# Changing a minibinder against Aec69

The target is the bacterial protein Aec69.

Target sequence: MPSVSRLVKGLPVIAGLMLCHLSSAYADEQRYISIRNTDTVWVPGNVCVYQFRLDNGGSGEGFGPLTLSLRLKDKSGNTLAMGNMEVAPFGDSDAPRSQEAFLEHECVENVSAVEIMKATEERNGHQVRLPLSVFDPQYYQPLSVSVAGKKAS

Starting binder sequence: MRRYRRLVRRIIAEFRRLLPRRRGPIRPYYEDEDGIYYYEAEGIILVFREDGDFLRRLRKEDLEAQ

Modelled complex:
């Protein structure tokens, strides 16, 4: 008589492998971007240029073009201005690991912080919301960076 | 916009070359009527044309001693 235990054992192993694959799907939410403000420069026409550096931390997963919606804030947390920053692709094996990006805005007084309110990534010609949990703001002078809904670091 | 990016990149690059450990902001110091721009970081003044051409280096204390 053939052993029933062989057939039963095969099924639990297959189910276990499927659960492992589901766990791998959750890793996609953990793509990583460190972001810091690296410089601020005033240029002609009363325009302020804020330079940022984004780095995928060596995670091996890159990003297509990004659009970040940013809020400029004073030290009390009041909104002074809002703007969009475009970021070229980075972090793929054929692209730079890190990328610089620039937010340009008419200069306003008392800017001390930048808050990321929303991010989208272009995939196959479509804008797809990027979860803000991928961002790890780094504090450097002149401006701090934070993510909406999180405590500023 | 795009016309300022060459100037901004030159300003940042020159200050990083001279002050590789700089952590403070680069600030405007002076702009003359001929479109010559003076920028300051950590007591160093760098002077540029609007097109991003780097002209000279000065020390802030030397200018303010006048």
């Amino acid at each position: 008589m053939p052993s029933v235990s062989r057939l039963v054992k095969g099924l639990p192993v297959i189910a276990g492998l499927m659960l492992c694959h589901l766990s791998s799907a959750y890793a996609d939410e953990q793509r990583y971007i460190s972001i810091r403000n690296t410089d601020t420069v005033w240029v002609p026409g009363n325009v302020c240029v804020y330079q940022f550096r984004l780095d995928n931390g060596g995670s091996g997963e890159g990003f297509g073009p990004l659009t970040l919606s940013l809020r400029l804030k004073d030290k009390s947390g009041n909104t002074l201005a809002m703007g969009n920053m475009e970021v070229a692709p980075f972090g793929d094996s054929d692209a730079p690991r890190s990328q610089e990006a620039f937010l340009e805005h008419e200069c306003v007084e008392n800017v001390s912080a930048v808050e990321i309110m929303k991010a989208t990534e272009e995939r196959n010609g479509h804008q797809v919301r990027l979860p803000l949990s991928v961002f790890d703001p780094q504090y450097y002078q002149p401006l701090s960076v934070s993510v909406a809904g999180k405590k500023a670091s | 916009m795009r016309r300022y990016r060459r100037l901004v990149r030159r300003i940042i690059a020159e200050f990083r070359r001279l002050l590789p450990r700089r952590r403070g902001p680069i600030r405007p110091y002076y702009e003359d009527e001929d479109g010559i721009y003076y920028y300051e970081a950590e007591g160093i003044i760098l002077v540029f044309r609007e097109d991003g051409d780097f002209l000279r280096r000065l020390r802030k204390e030397d200018l303010e001693a006048q």

Every structure and binding outcome here is a computational prediction rather than a measurement.

## Pro28Leu

In the starting design, our current lead, Pro28 sits on the binder's first strand against the target's Trp42. What does Pro28Leu do to affinity?

It leaves predicted affinity about the same. The candidate has no reliably modelled position on the target, so leucine's contacts are unknown, and the change is not kept.

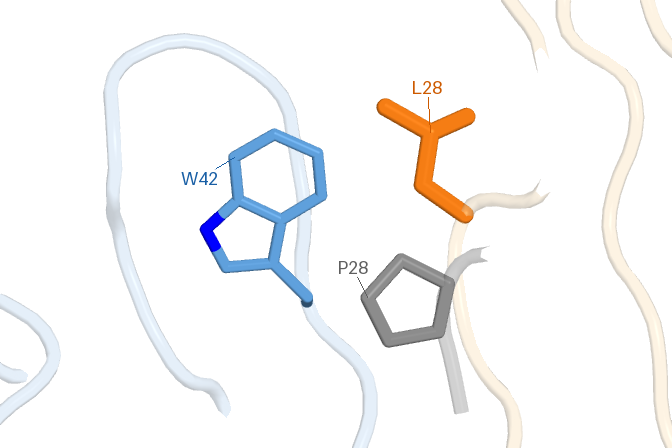
Pro28Leu beside target Trp42, with the old side chain in gray, the new one in orange and the target's residues in blue. Throughout, dashed lines are the polar contacts of just the one model drawn; the description keeps to bonds found in a majority of the models.

## Val8Ile, Ile12Tyr, Pro28Phe and Tyr39Phe

On the binder's first helix, Val8 nestles among target Val41, Val43, Val49 and Phe102, while Ile12 meets target Asp39, Val41 and Gln51. Binder Pro28 touches target Trp42, and the second strand's Tyr39 contacts target Val41 and hydrogen-bonds to Trp42's backbone. Would changing all four be a step backward?

Yes, predicted binding worsens, and the current lead stays. No dependable pose emerges, though the larger side chains may crowd the interface.

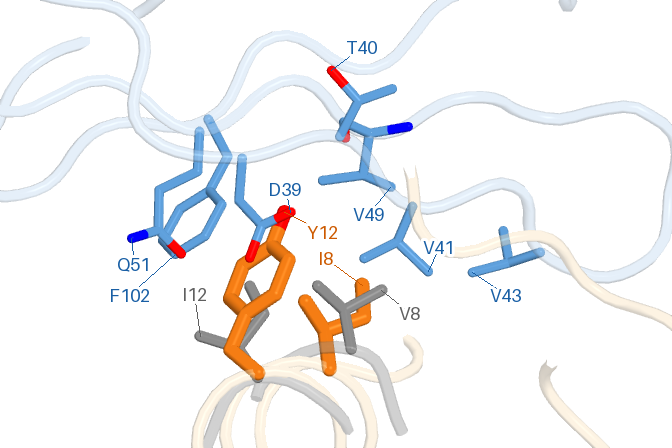
Val8Ile and Ile12Tyr near target Asp39, Val41, Val43, Val49, Gln51 and Phe102.

## Ile12Thr

Binder Ile12 lies where the target's nonpolar Val41 meets polar Asp39 and Gln51. How does the smaller, more polar threonine look for binding?

Unremarkable, with predicted binding essentially unchanged, so Ile12 stays. Threonine is branched like isoleucine and may suit these mixed surroundings, but its placement is too uncertain to tell.

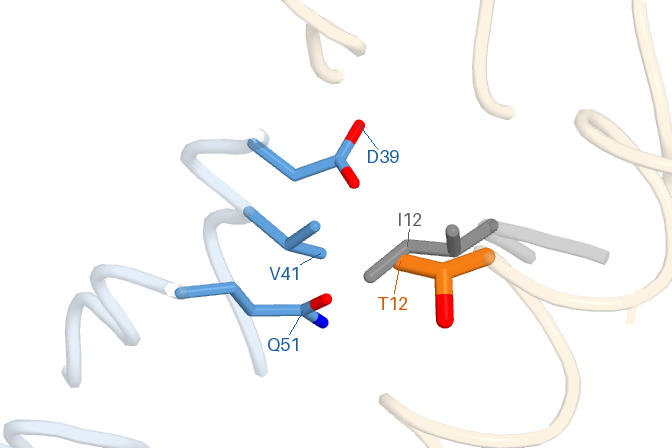
Ile12Thr with target Asp39, Val41 and Gln51.

## Tyr4Phe, Arg9Ser, Arg22Lys and Gly24Met

On the binder's helix, Tyr4 rests against target Val43 and Pro44 and hydrogen-bonds to Pro44's backbone, while Arg9 forms a salt bridge with target Glu100 and leans on Phe102. In the binder's loop, Arg22 pairs with target Asp39, and Gly24 has no lasting contact. Do these changes reduce affinity?

Yes, they are predicted to, and none is kept. The pose is uncertain, but phenylalanine lacks tyrosine's hydroxyl and serine cannot form a salt bridge, so lost polar contacts are a plausible cause.

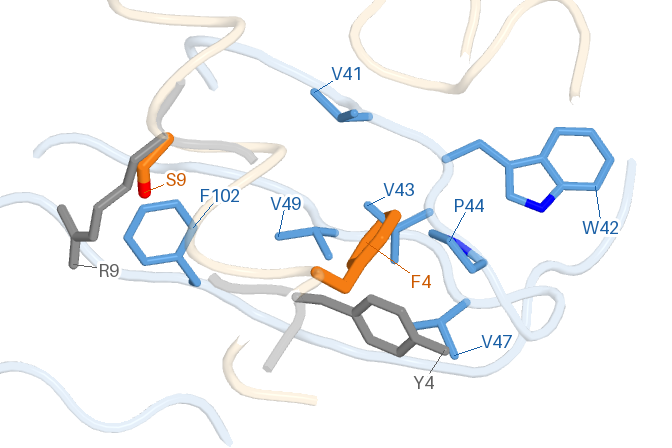
Tyr4Phe and Arg9Ser, overlaid on the current lead's pose, near target Val43, Pro44 and Phe102.

## Val8Leu, Arg9Gly and Arg16Leu

Binder Val8 faces the target's valine patch and Phe102. Along the same helix, Arg9 and Arg16 form salt bridges with target Glu100 and Asp39, respectively. What does replacing all three do to affinity?

It lowers predicted affinity, so the current lead stands. With no trustworthy pose, the reason is a guess: two charges that complement the target are gone, and glycine tends to destabilize a helix.

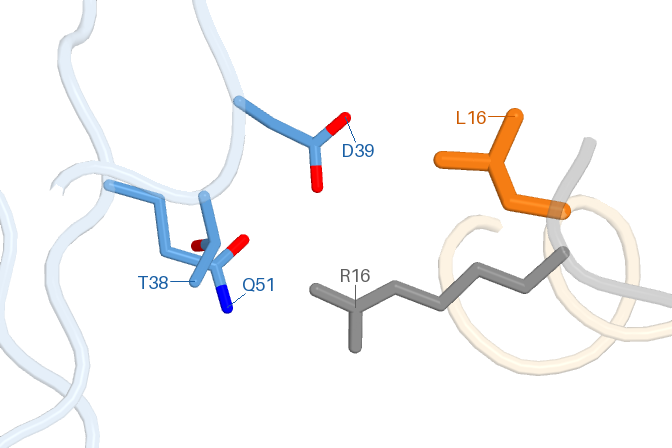
Arg16Leu, overlaid on the current lead's pose, near target Thr38, Asp39 and Gln51.

## Tyr4Val, Gly24Asn and Tyr37Leu

The binder's Tyr4 and Tyr37, from the helix and second strand, both touch target Pro44. Tyr4 also reaches target Val43, while binder Gly24 has no regular partner. Would this trio set the binder back?

Yes, modelled binding weakens, and the candidate is dropped. Its pose is unresolved, but a short valine may fall short of the surface Tyr4 covers, and its side chain cannot hydrogen-bond.

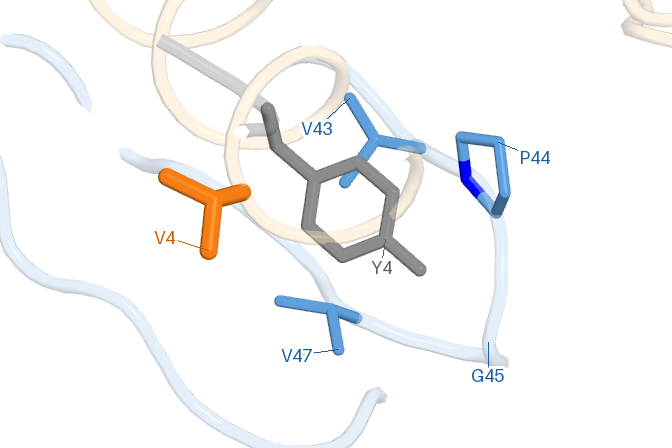
Tyr4Val, overlaid on the current lead's pose, near target Val43 and Pro44.

## Ile11Val, Pro28Leu and Tyr37Leu

Ile11, on the binder's helix, contacts target Val41. On the binder's strands, Pro28 meets target Trp42 and Tyr37 meets target Pro44. How does this combination look for binding?

Very promising: predicted binding improves greatly, and the candidate becomes the current lead with all three changes.

Both new leucines settle against target Pro44, binder Val11 only grazes target Val41, and binder Pro25 gains contact with target Thr40. The leucines may give proline's nonpolar ring a snugger seat. No single change earns the credit, though: Pro28Leu is neutral alone, and Tyr37Leu also appears in the previous, weaker candidate.

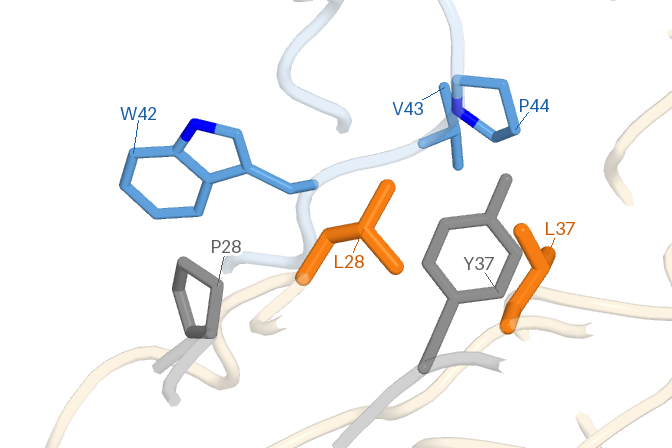
Pro28Leu and Tyr37Leu with target Trp42, Val43 and Pro44.

## Arg22His, Ile26Val, Glu31Arg and Leu37Ala

Binder Arg22 pairs with target Asp39. On the binder's first strand, Ile26 makes backbone hydrogen bonds with target Thr40 and Trp42 and touches Val41. Binder Glu31 brushes target Pro44, where Leu37 also rests. Does changing these four reduce affinity?

Yes, predicted affinity falls sharply, and the current lead stays. There is no reliable pose to inspect, but mostly uncharged histidine probably weakens the salt bridge, and alanine offers target Pro44 much less surface.

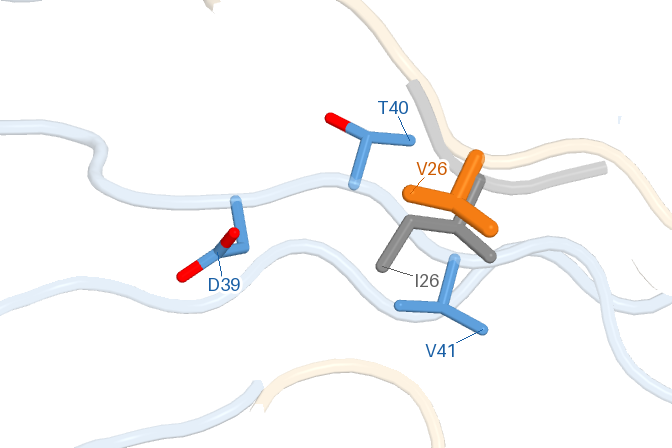
Ile26Val with target Asp39, Thr40 and Val41.

## Arg9Leu, Arg16Lys, Arg22Lys and Arg27Gln

Binder Arg9 engages target Glu100 and Phe102. Binder Arg16 and Arg22 both pair with target Asp39, and Arg16 also hydrogen-bonds to target Gln51. Arg27, on the binder's first strand, lies against target Trp42. What does replacing these arginines do to affinity?

It greatly reduces computed affinity, so the arginines stay.

Leu9 keeps target Phe102 but loses Glu100, and Gln27 loses target Trp42. Lys22 preserves its salt bridge, whereas Lys16 loses its partners and sits near the target's positively charged Arg53. Binder Arg5, Ile12 and Pro25 also shed contacts. The damage is probably shared, but position 16 suggests that matching arginine's charge does not replace its reach and hydrogen bonding.

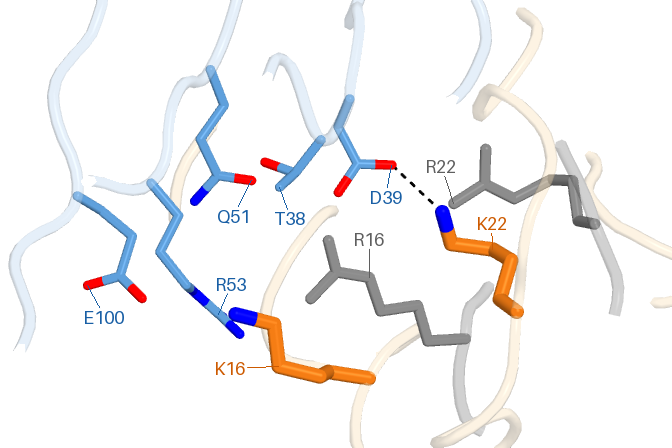
Arg16Lys and Arg22Lys near target Asp39, Gln51 and Arg53.

## Met1Arg, Ile12Tyr and Ala41Phe

The binder's terminal Met1 and second-strand Ala41 make no consistent target contact, while Ile12 touches target Asp39, Val41 and Gln51. Would larger side chains here be a step backward?

Yes, a long one in predicted binding, and the candidate is set aside. The aromatic rings may crowd the interface or the binder's own core, but the pose is too doubtful to say.

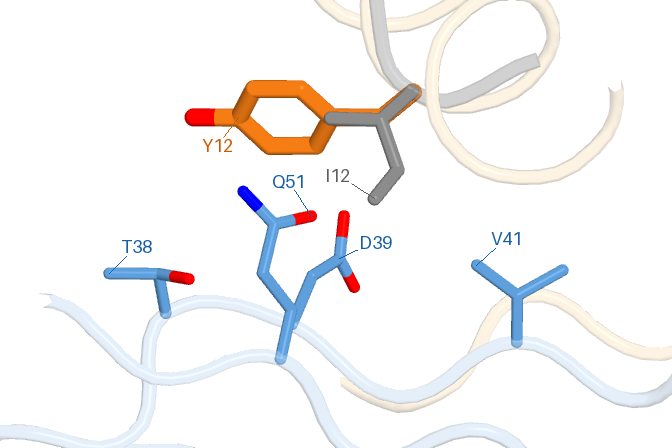
Ile12Tyr with target Thr38, Asp39, Val41 and Gln51.

## Ile12Phe, Leu28Phe, Tyr39Phe and Ala41Leu

Binder Ile12 and Tyr39 both contact target Val41, and Tyr39 bonds to the backbone of target Trp42. Binder Leu28 sits on target Pro44, while binder Ala41 has no regular target partner. How does this set look for binding?

Poor: predicted binding deteriorates, and the current lead holds.

Phe12 reaches further, to target Thr40 and Phe102. Phe28 gains a backbone hydrogen bond with target Trp42, Phe39 loses tyrosine's bond, and both touch target Val43. Meanwhile, binder Tyr4 loses target Val43 and binder Val8 loses target Phe102. The added bulk may buy new contacts at the expense of the helix's fit.

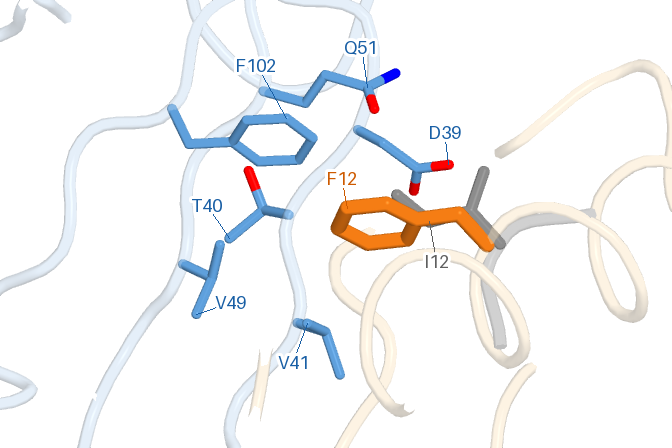
Ile12Phe among target Asp39, Thr40, Val41, Gln51 and Phe102.

## Val8Phe, Ile12Tyr, Leu28Phe and Tyr39Phe

In the current lead, Val8 fits against target Val41, Val49 and Phe102. Binder Ile12 and Tyr39 also meet target Val41, and Leu28 meets target Pro44. Do these aromatic replacements reduce affinity?

Yes, the predicted loss is large, and none is adopted. No convincing pose results, perhaps because rings at binder positions 8 and 12 hold the helix off the target.

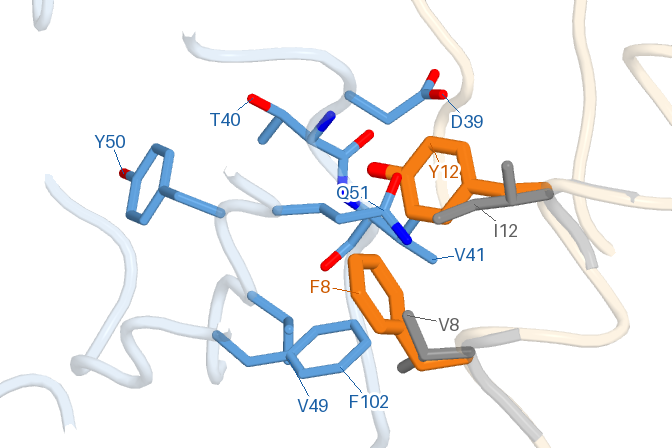
Val8Phe and Ile12Tyr, overlaid on the current lead's pose, near target Val41, Val49, Gln51 and Phe102.

## Arg2Ala, Glu31Asp and Tyr39Ile

Arg2, near the binder's start, skims target Glu104, and binder Glu31 skims target Pro44. Binder Tyr39 contacts target Val41 and the backbone of Trp42. What does shortening all three do to affinity?

It reduces predicted affinity, so the current lead remains. None of the new residues holds a target contact. Binder Leu28 gains target Val43 and a backbone bond with Trp42, but binder Leu37 loses target Pro44. Removing the ring at position 39 may unsettle this region, although that change is not tested alone.

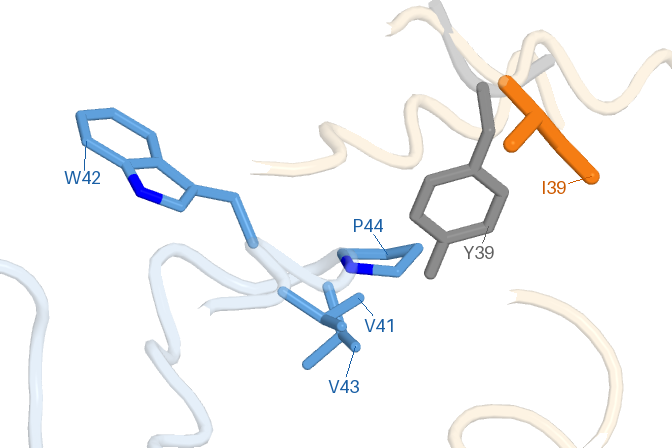
Tyr39Ile with target Val41, Trp42, Val43 and Pro44.

## Val8Ile, Arg9Ala, Ile12Phe and Tyr39Phe

Binder Val8, Ile12 and Tyr39 gather around target Val41, while binder Arg9 engages target Glu100 and Phe102. Would these changes be a step backward?

Yes, modelled binding is far worse, and the candidate is discarded. Its placement is unreliable, but a bulkier helix face combined with a missing salt bridge could explain the drop.

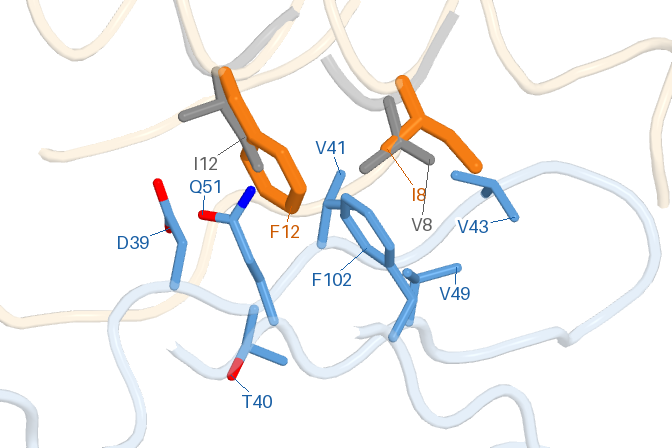
Ile12Phe and Val8Ile near target Asp39, Val41, Val49, Gln51 and Phe102.

## Val11Phe, Arg22Gln and Ile26Val

Binder Val11 lightly touches target Val41, and Arg22 pairs with target Asp39. Binder Ile26 runs alongside the target's strand from Thr40 to Trp42. How do these changes look for binding?

Very poor: predicted binding falls steeply, and the current lead stays. The new contacts cannot be read with confidence. Glutamine removes a charge, phenylalanine may be too large, and valine may cover target Val41 less well.

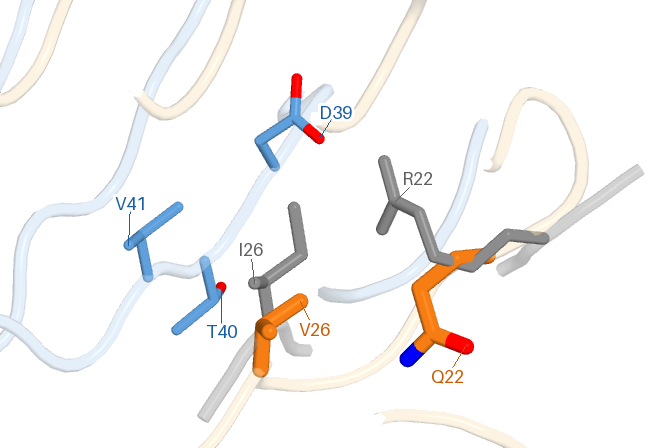
Ile26Val and Arg22Gln with target Asp39, Thr40 and Val41.

## Tyr39Phe

Binder Tyr39 rests against target Val41 and hydrogen-bonds to the backbone of target Trp42. Tyr39Phe removes only its hydroxyl. Does that reduce affinity?

No, it raises predicted affinity, and this candidate becomes the current lead.

Phe39 keeps the contact with target Val41 without the hydrogen bond. The ring appears to be the useful part, and the hydroxyl's bond may not repay the cost of taking it out of water. The earlier losses involving Tyr39Phe probably reflect the changes that accompany it.

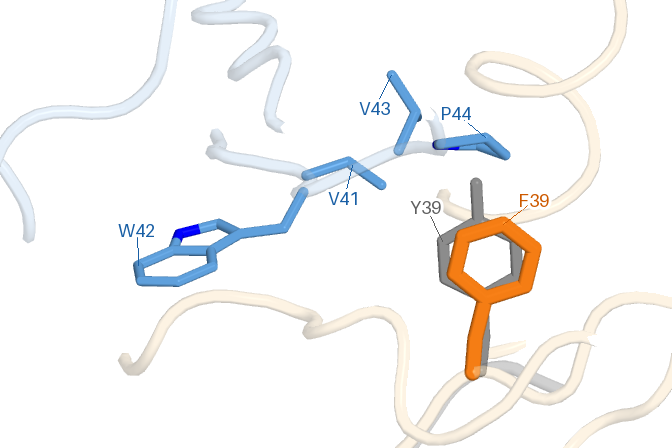
Tyr39Phe with target Val41, Trp42, Val43 and Pro44.

## Glu61Ala

Glu61, on the binder's second helix, has no persistent contact with the target. What does Glu61Ala do to affinity?

It leaves computed affinity about where it is, and the current lead is retained. Alanine finds no target partner either, which likely explains the indifference.

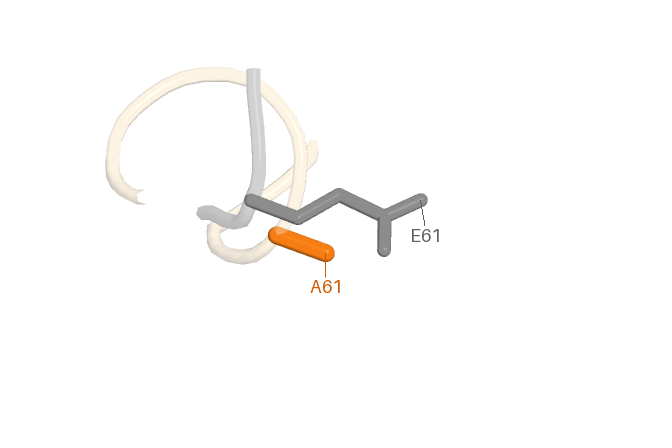
Glu61Ala, with no target residue close enough to draw.

## Glu50Arg

Glu50 lies in a binder loop with no stable hold on the target. Would reversing its charge be a step backward?

No, the prediction is more like standing still, and Glu50 stays. The arginine reaches target Pro44, but that may add little where binder Tyr4, Leu28 and Leu37 already gather.

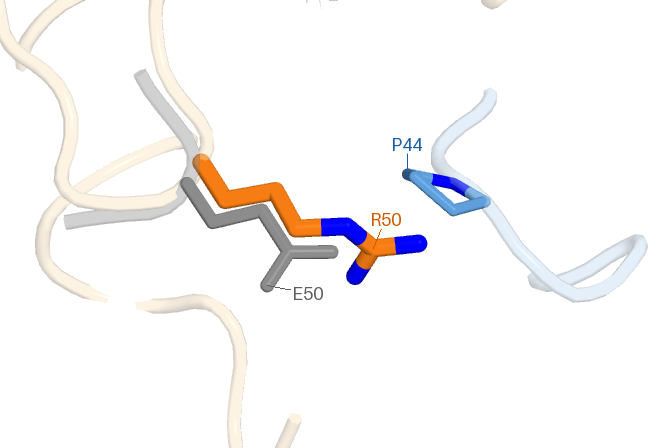
Glu50Arg beside target Pro44.

## Tyr30Lys, Asp34Asn, Arg57Val and Glu61Ala

The binder's Tyr30 is on its first strand, Asp34 in a loop, Arg57 on its fourth strand and Glu61 on its second helix. None consistently touches the target. How does changing them look for binding?

Promising: predicted binding improves, and all four changes enter the current lead.

The new residues make no lasting target contacts either, so contacts do not explain the gain. An effect on the binder's fold or overall charge is possible. Glu61Ala is neutral alone, and the others are not tested separately.

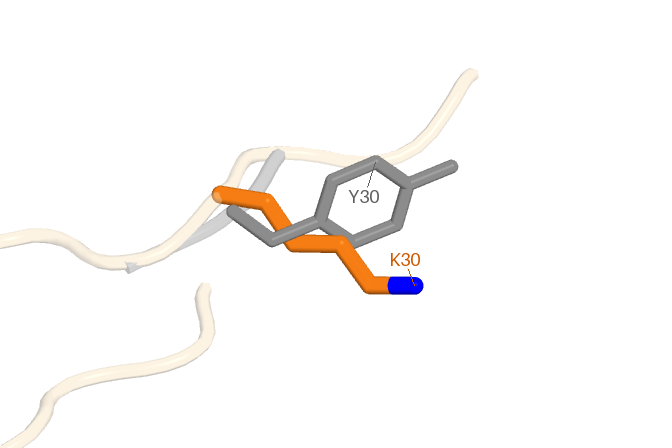
Tyr30Lys, with no target residue close enough to draw.

## The design with all retained changes

This last candidate is the best overall, with predicted binding far better than the starting design's and a confidently modelled interface. It carries Ile11Val, Pro28Leu, Tyr30Lys, Asp34Asn, Tyr37Leu, Tyr39Phe, Arg57Val and Glu61Ala.

Final binder sequence: MRRYRRLVRRVIAEFRRLLPRRRGPIRLYKEDENGILYFEAEGIILVFREDGDFLRVLRKADLEAQ

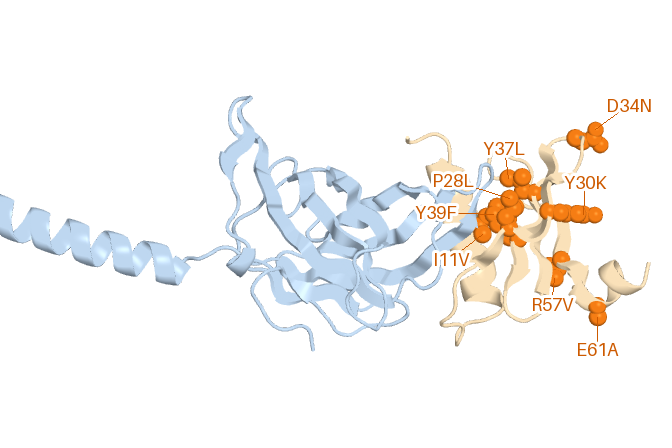
The final complex, with the target in pale blue, the binder in pale orange and side chains that differ from the start as orange spheres.

## What Aec69 wants from a binder

The predictions favor a close nonpolar fit along the target's stretch from Val41 to Pro44. Compact, branched side chains at binder positions 8 and 12 cover target Val41, joined by a ring at position 39, where phenylalanine beats tyrosine. Binder Tyr4 and the leucines at 28 and 37 surround target Pro44. Binder Ile26 pairs backbone to backbone with target Thr40 and Trp42, while its neighbors Pro25 and Arg27 lie against those same residues.

Around that core, the predictions favor arginines facing the target's acids: binder Arg9 for target Glu100, and binder Arg16 and Arg22 for target Asp39. Lysine keeps the modelled salt bridge at position 22 but not at 16.

They disfavor candidates that enlarge binder positions 8, 11 or 12, replace those arginines, or remove the ring at 4 or 39. These warnings come from grouped changes, so they are less certain than the isolated preference for Phe39. Overall, the predictions favor filling the target's nonpolar patch without crowding it and keeping the salt bridges at its edge.